The target is the tellurite resistance protein from Psychromonas.

Target sequence: MQVPQLLQNYAYLFDNGPDAVLDLACGKGQNGLYLQQHKINTIFADINEIHIDNLINQHAIKKEHCWCADFESASSADASTLSKMKLQGIIVFRYLHRPLFQYLKKAIKPGGVIIYETFTEQNKAFGRPHREAFLLKKNELKNIFSDWEIIFYFEGIKQDPDRAIAQIVCRKPNCP

Starting nanobody binder, numbered sequentially along the chain: EVQLVESGGGLVQAGGSLRLSCVASGITLSTRANAWYRQPPGNERDWVATIVVWFTDYADSVKGRFTVSRDNAKNTLYLQMNSLEPEDTATYYCWDQRHKIWGQGTLVTVSS

This is the structural model for those sequences.
């Protein structure tokens, strides 16, 4: 399975210390497994219990590194817990739930890094997703993180395969 | 069927220690956010501690005295309570955040 080029290019920003990086909505966990191969302390979080069970059973991931969580719950219980964790970073690929952004920003310690890539509205021309709830608006990702240090930003069309995405790598300021 | 069963409560003198256990059936605690709450007599249920993954967090009133942990092999959540004070007297409850279920509670009484 291939790991996104964005992750490969910027994973060096994460250290091998005790603070964790969260693979948010990790699916089958390919991105988080990449981080573990580089000795980065990684948490795998996903709502799908089958994905979590496969990480444990097929990839020998320890249960204490897996979190079967619902970050979109009306109670916000898992999102609130996330916001207290003091993570060194979060990676997010092919996932969008706008109410969660405030919790993600709180969850990352000062100086910590987020790597985020997902589809924009222009992606309707290339396939799914079509629903506005799953598609970033123009400049939306940059605007959400405008108070952070932007290390890298791209918004546009990529090929192989053809897709419309936004990508951001940014660092939480040390002094809010 | 999902169940959480607390045990380990009892009478203890101030300054003493207890370890509470919460055994789960029907779910795997080690991949869930779990918490301890307590309800002092005549009062509301108060948050005590949360564990998820290896992350732990505590109420200010118990920080440094209480430790939450899990035993993955036994599917059991623990609360180690040290330096107990009369103000710690309460029924202690185990909570699973994902399924929003409570255990039955276990009473801890701390005497002077």
């Amino acid at each position: 399975m291939q790991v996104p080029q964005l992750l490969q290019n910027y994973a060096y920003l994460f250290d091998n210390g005790p603070d964790a990086v969260l693979d948010l909505a990790c699916g089958k966990g390919q991105n988080g497994l990449y981080l573990q191969q580089h000795k980065i302390n990684t948490i795998f979080a996903d709502i799908n219990e089958i994905h979590i069970d496969n990480l444990i059973n097929q990839h020998a991931i320890k249960k204490e590194h897996c979190w079967c969580a619902d970050f979109e719950s009306a109670s916000s219980a898992d999102a609130s817990t996330l916001s207290k964790m003091k993570l060194q970073g979060i990676i997010v690929f092919r996932y969008l739930h706008r109410p969660l952004f405030q919790y993600l920003k709180k969850a990352i310690k000062p100086g910590g890094v987020i790597i985020y890539e997902t589809f924009t509205e222009q992606n309707k021309a290339f396939g799914r997703p079509h629903r506005e709830a799953f598609l970033l608006k123009k400049n939306e990702l940059k605007n959400i993180f405008s108070d952070w240090e932007i290390i890298f930003y791209f918004e546009g069309i990529k090929q192989d395969p053809d897709r419309a995405i936004a990508q951001i790598v940014c660092r939480k300021p040390n002094c809010p | 069927e999902v169940q959480l069963v607390e045990s380990g409560g009892g009478l203890v003198q101030a300054g003493g220690s207890l370890r509470l256990s919460c055994v789960a059936s029907g779910i795997t605690l080690s991949t869930r956010a779990n918490a301890w709450y307590r309800q002092p007599p005549g009062n509301e249920r108060d948050w005590v501690a949360t564990i998820v993954v290896w992350f732990t967090d505590y109420a200010d009133s118990v920080k440094g005295r209480f430790t939450v942990s899990r035993d993955n092999a036994k599917n059991t959540l623990y609360l180690q309570m040290n330096s107990l004070e009369p103000e710690d007297t309460a029924t202690y409850y185990c909570w699973d955040q994902r399924h929003k279920i409570w255990g039955q509670g276990t009473l801890v009484t701390v005497s002077s």

Nothing here is measured: every structure and every effect on binding is a computed prediction.

## Candidate 1

Q: How is predicted binding affected by mutating the binder's Thr28 to Tyr, Thr50 to Val and Asp57 to Thr?

A: Very negatively, so the starting design remains our reference, the best design so far. In it, Asp57 in CDR2 forms a salt bridge with target Lys84, Thr28 in CDR1 grazes target Lys63, and Thr50 in CDR2 has no stable contact. The candidate cannot be placed reliably on the target. Losing the charge pair is a plausible cause, but the three mutations cannot be separated.

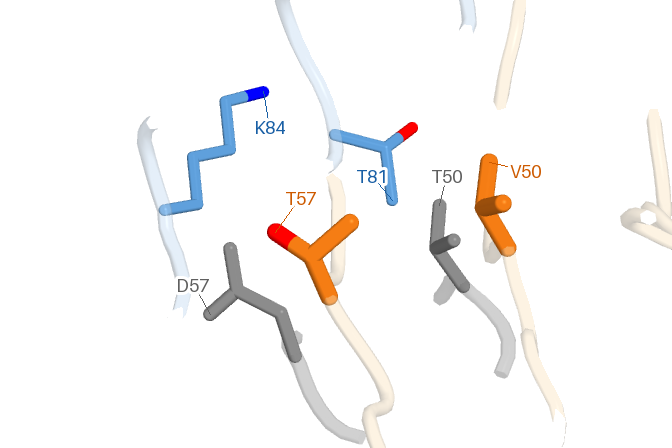
Asp57 to Thr and Thr50 to Val, with old side chains in gray, new ones in orange, and target Thr81 and Lys84 in blue. In every panel, a dashed line is a polar contact in that particular model; only those that persist from model to model count as bonds in the text.

## Candidate 2

Q: Say we engineer Arg32 to His and Phe55 to Ile into the binder. Gain, loss, or no real change in predicted binding?

A: Loss, and the reference stands. In CDR1, His32 still rests against target Cys68, but offers target Glu49 a hydrogen bond in place of a salt bridge. In CDR2, the smaller Ile55 keeps target Met85 and lets go of Lys84. Either change could account for the loss.

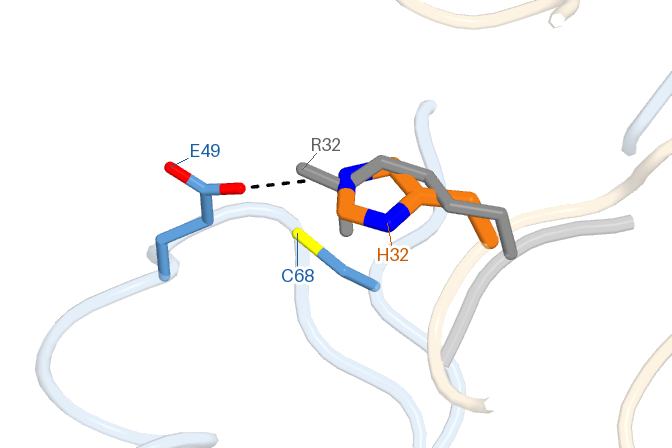
Arg32 to His, with target Glu49 and Cys68.

## Candidate 3

Q: Do Thr31 to Leu and Ala33 to Ser, both in CDR1, make this a better or a worse binder?

A: A much worse one, by prediction, and neither is kept. Thr31 lies against target Ile52 and Cys66 and shares a backbone hydrogen bond with Cys68, while the binder's Ala33 has no lasting contact. The candidate has no trustworthy bound arrangement, so its contacts cannot tell us which mutation is responsible.

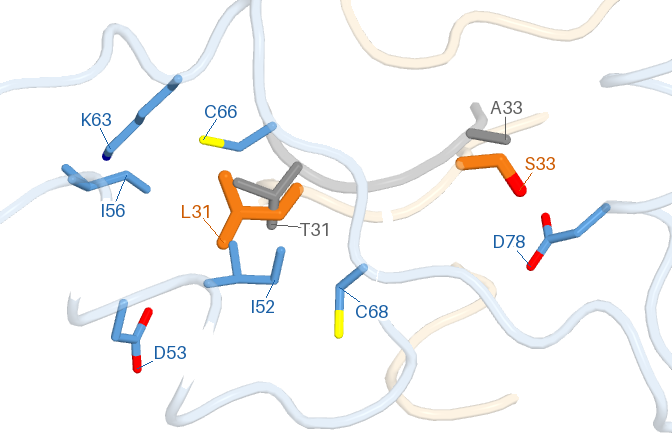
Thr31 to Leu and Ala33 to Ser, with target Ile52, Cys66, Cys68 and Asp78.

## Candidate 4

Q: Does the Ala33 to Leu variant bind the target less or more avidly than the reference?

A: Far more avidly, as modelled, and it becomes the reference. Where alanine makes no consistent contact, leucine reaches target Ala77, Asp78 and Thr81. The binder's Gln97 also gains contact with target Ala77, though its Arg32 leaves target Cys68. The longer, branched nonpolar side chain probably fills space that a methyl group leaves empty.

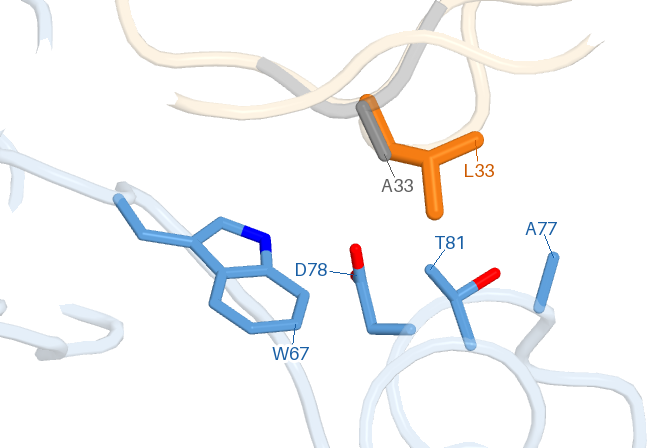
Ala33 to Leu, with target Trp67, Ala77, Asp78 and Thr81.

## Candidate 5

Q: Do Trp54 to Phe and Gln97 to Asn leave the target bound more firmly than the reference does?

A: Yes, more firmly in the prediction, and both carry forward. In CDR2, Phe54 keeps tryptophan's contacts with target Ala20 and Ile43, adding His65 and a backbone hydrogen bond with Glu64. In CDR3, Gln97 only leans on target Ala77, whereas the shorter Asn97 also hydrogen bonds to target Ser76, Asp78 and the Ala77 backbone. Both smaller residues seem to fit more closely, but neither can claim the gain alone.

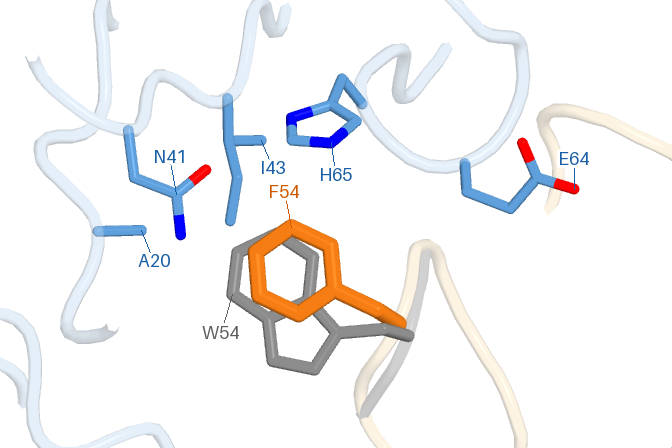
Trp54 to Phe, with target Ala20, Ile43, Glu64 and His65.

## Candidate 6

Q: How does Lys100 to Phe, in CDR3, affect computed binding?

A: Negatively, so lysine stays. Both side chains touch target Ser75, and the binder's Trp95 even gains contact with target Ala77, so the contacts do not explain the decline. Perhaps this serine-rich loop suits a flexible, charged neighbour better than a hydrophobic ring.

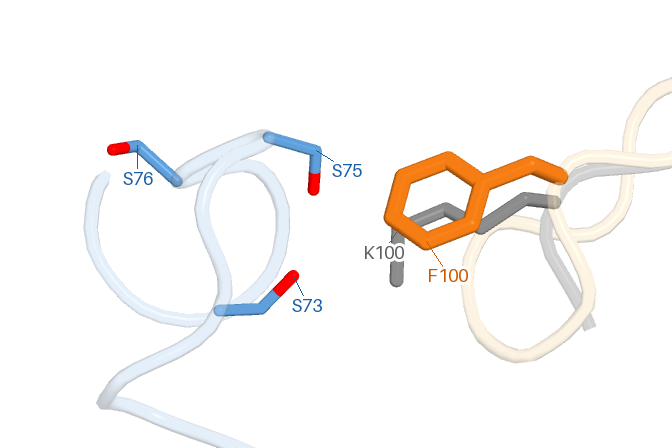
Lys100 to Phe, with target Ser73, Ser75 and Ser76.

## Candidate 7

Q: Suppose we introduce Thr31 to Pro and Asp57 to Pro. Is the prediction a gain, a loss, or no real change?

A: A large loss, and both are dropped. No dependable complex emerges. Proline restricts the backbone and lacks an amide hydrogen, which could upset the pairing of binder position 31 with target Cys68. At position 57 it also removes the charge that meets target Lys84. Either might be enough.

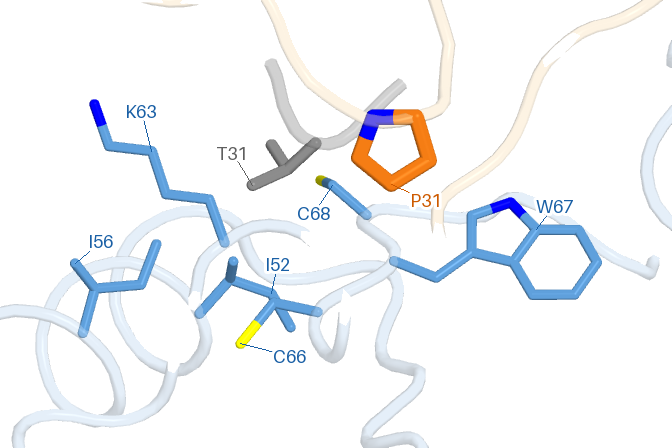
Thr31 to Pro, laid onto the earlier design's pose, with target Ile52, Cys66 and Cys68.

## Candidate 8

Q: Is the binder better or worse with Ser30 to Gly, Arg32 to His and His99 to Lys?

A: Better, as computed, and this is the new reference. In CDR1, Ser30 sits against target Lys63, which Gly30 only brushes. His32 gives up arginine's salt bridge and just skims target Glu49 and Cys68. Position 99 in CDR3 holds no steady contact either way. Elsewhere, binder Thr31 gains target Lys63 and binder Arg98 gains target Cys68, so the benefit may come indirectly from the loops resettling.

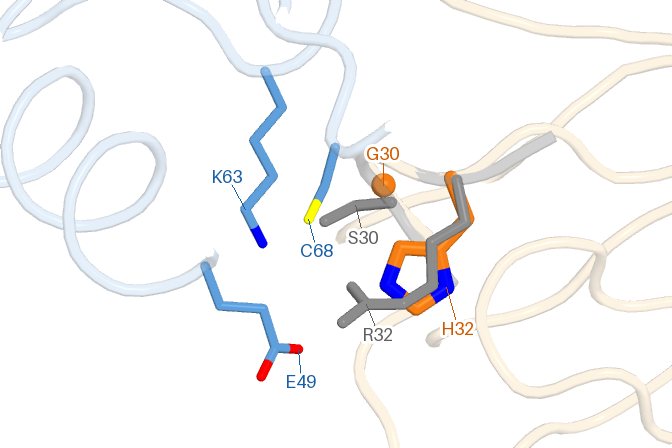
Arg32 to His and Ser30 to Gly, with target Glu49, Lys63 and Cys68.

## Candidate 9

Q: Should we expect the Arg98 to Val variant to bind less or more avidly?

A: About equally avidly, by prediction, so the reference keeps arginine. Both residues at this CDR3 position lie against target Cys68. That a small nonpolar side chain serves as well suggests the contact does not depend on charge.

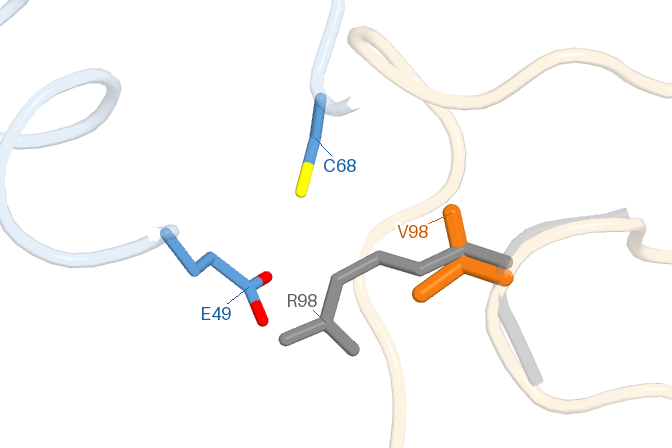
Arg98 to Val, with target Glu49 and Cys68.

## Candidate 10

Q: Does Leu33 to Glu leave the target held more firmly?

A: No, less firmly in the model, and leucine stays. In the reference, Leu33 nestles against target Ala77 and Thr81. Glutamate keeps Thr81 and hydrogen bonds to it, but loses Ala77 and brings a negative charge close to target Asp78. Repulsion and lost nonpolar contact probably outweigh the new bond.

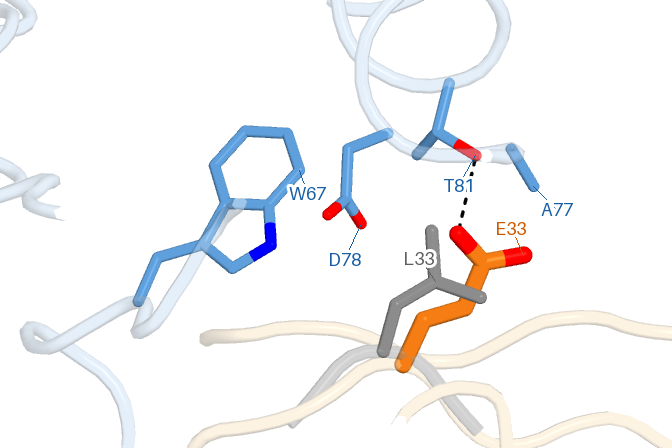
Leu33 to Glu, with target Ala77, Asp78 and Thr81.

## Candidate 11

Q: How is predicted binding affected by Thr31 to Met?

A: It isn't, really, and threonine remains. Methionine preserves the contacts with target Ile52 and Cys66 and the backbone hydrogen bond with Cys68, while exchanging Lys63 for Glu49. The site appears to accept a longer, flexible side chain with no need for threonine's hydroxyl.

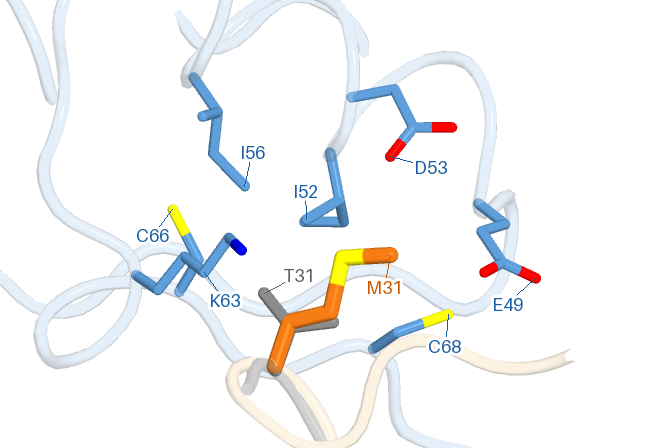
Thr31 to Met, with target Glu49, Ile52, Lys63, Cys66 and Cys68.

## Candidate 12

Q: Say we mutate Phe54 to Asn. Gain, loss, or no real change in modelled binding?

A: No real change, and the reference is retained. Asn54 touches target Glu64, but gives up the backbone hydrogen bond to it, along with the ring's contacts with target Ala20, Ile43 and His65. The contacts alone would suggest a loss, so this patch may contribute less than it appears to.

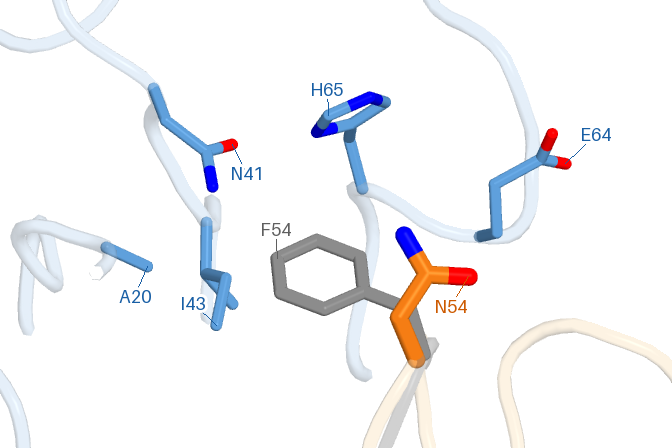
Phe54 to Asn, with target Ala20, Ile43, Glu64 and His65.

## Candidate 13

Q: Do Thr31 to Leu, Leu33 to Met and Phe55 to Val give a better or a worse binder?

A: A far worse one is predicted, and none is adopted. Leu31 keeps the backbone bond with target Cys68 and trades target Lys63 for Ile56. Val55 still meets target Thr81, Lys84 and Met85, though with less bulk. Met33 loses leucine's hold on target Ala77 and Thr81, and binder Val53 slips from target Glu64 and His65. Position 33 is a reasonable suspect, but is not tested alone here.

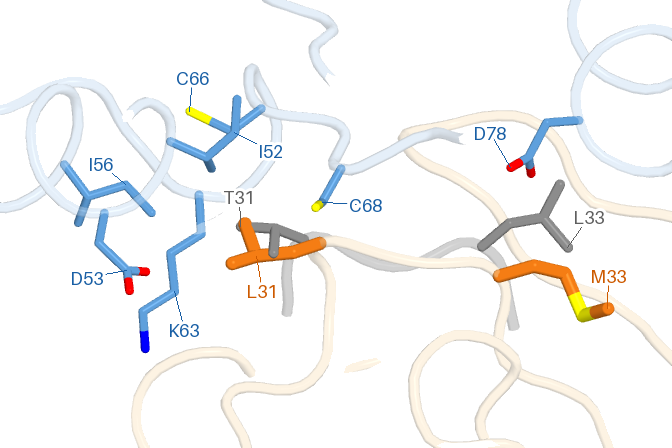
Thr31 to Leu and Leu33 to Met, with target Ile52, Ile56, Cys68 and Asp78.

## Candidate 14

Q: With Thr28 to Val, Val52 to Tyr and Asp57 to Tyr, does the nanobody bind less or more avidly?

A: Much less avidly, as computed, leaving the reference in place. There, Thr28 hardly reaches target Lys63, Val52 in CDR2 presses on target Trp67, and Asp57 pairs with target Lys84. The candidate finds no convincing position on the target. Two bulky tyrosines may crowd this face, and one also removes the charge needed for the salt bridge.

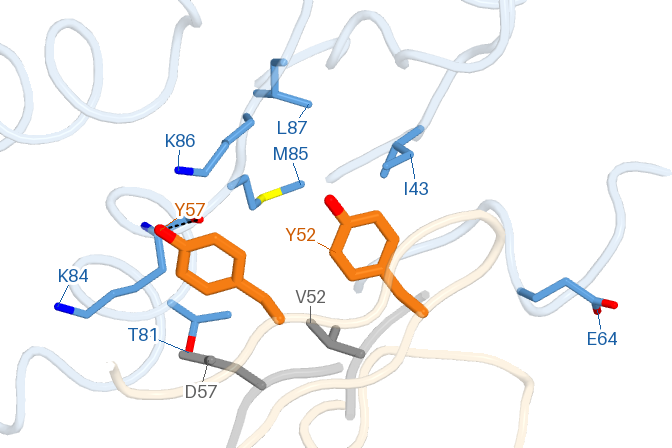
Val52 to Tyr and Asp57 to Tyr, with target Ile43, Thr81, Lys84 and Met85.

## Candidate 15

Q: Is the target bound more firmly after Thr50 to Pro and Phe54 to Tyr?

A: No, less firmly by prediction, so both are set aside. Pro50 loses threonine's faint contact with target Thr81. Tyr54 retains target Ile43, His65 and the Glu64 backbone bond, exchanging Ala20 for a hydrogen bond to Asn41. Since binder position 54 tolerates asparagine, backbone strain from proline seems the likelier cause, though it is not isolated.

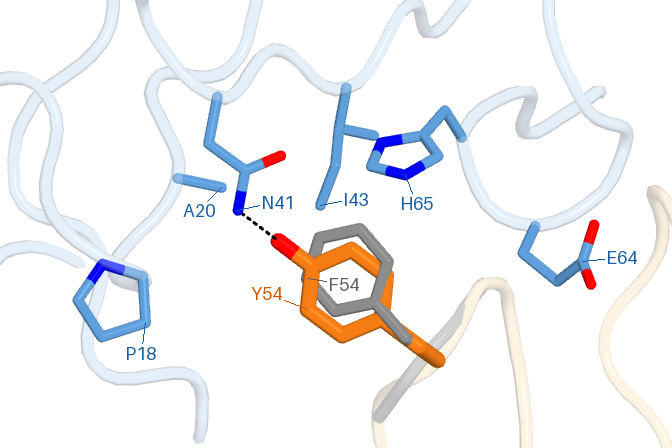
Phe54 to Tyr, with target Ala20, Asn41, Ile43, Glu64 and His65.

## Candidate 16

Q: How is expected binding affected by Asn97 to Glu?

A: Hardly at all, and asparagine stays. Glu97 still lies against target Ala77 and hydrogen bonds to its backbone. It loses the hydrogen bond to target Asp78 and places a like charge nearby, but adds contact with target Ser76. These effects may roughly cancel.

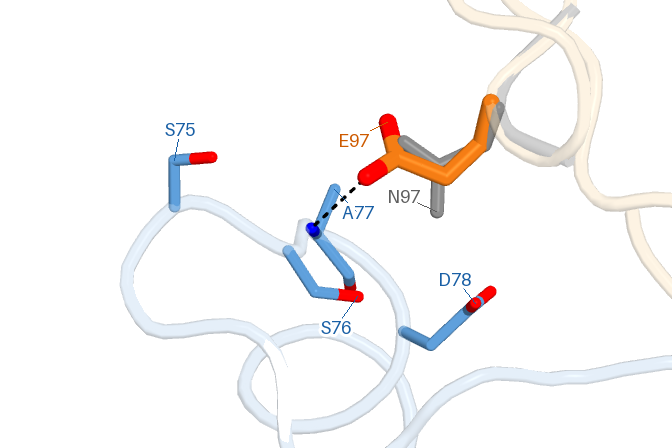
Asn97 to Glu, with target Ser76, Ala77 and Asp78.

## What this target wants

The best design is candidate 8, predicted to bind far better than the start, with a confidently modelled interface. It carries Ser30 to Gly, Arg32 to His, Ala33 to Leu, Trp54 to Phe, Gln97 to Asn and His99 to Lys.

Final sequence: EVQLVESGGGLVQAGGSLRLSCVASGITLGTHLNAWYRQPPGNERDWVATIVVFFTDYADSVKGRFTVSRDNAKNTLYLQMNSLEPEDTATYYCWDNRKKIWGQGTLVTVSS

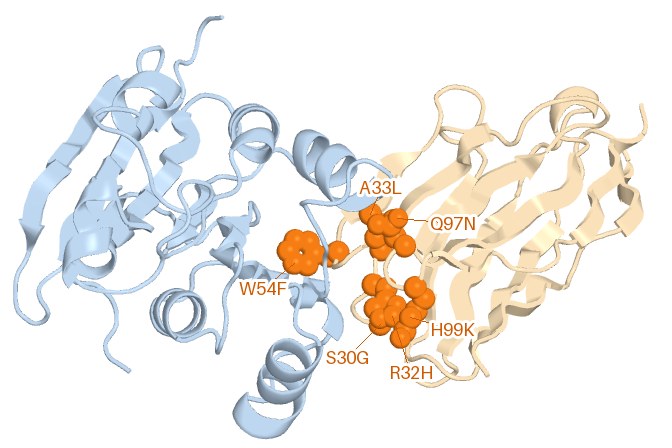
The whole final complex, with the target in pale blue, the binder in pale orange, and side chains that differ from the start as orange spheres.

The predictions most clearly favor leucine at binder position 33, against target Ala77 and Thr81. Both a small alanine and an acidic glutamate do worse there. At position 31, threonine or methionine fits against target Ile52 and Cys66 while the backbone pairs with Cys68.

In CDR2, the favored design presents a nonpolar surface: Val52 and Val53 on target Trp67, and Phe55 on target Thr81, Lys84 and Met85. Beside them, the binder's acidic Asp57 meets target Lys84. In CDR3, position 97 suits a polar residue that hydrogen bonds to the target's Ala77 backbone. There is latitude at binder position 54, which accepts phenylalanine or asparagine, and at 98, which accepts arginine or valine.

The predictions disfavor phenylalanine at binder position 100. They also go against every candidate that replaces Asp57, shrinks Phe55, puts leucine at 31 or introduces proline, although those mutations always come with others, so each of these warnings is an inference.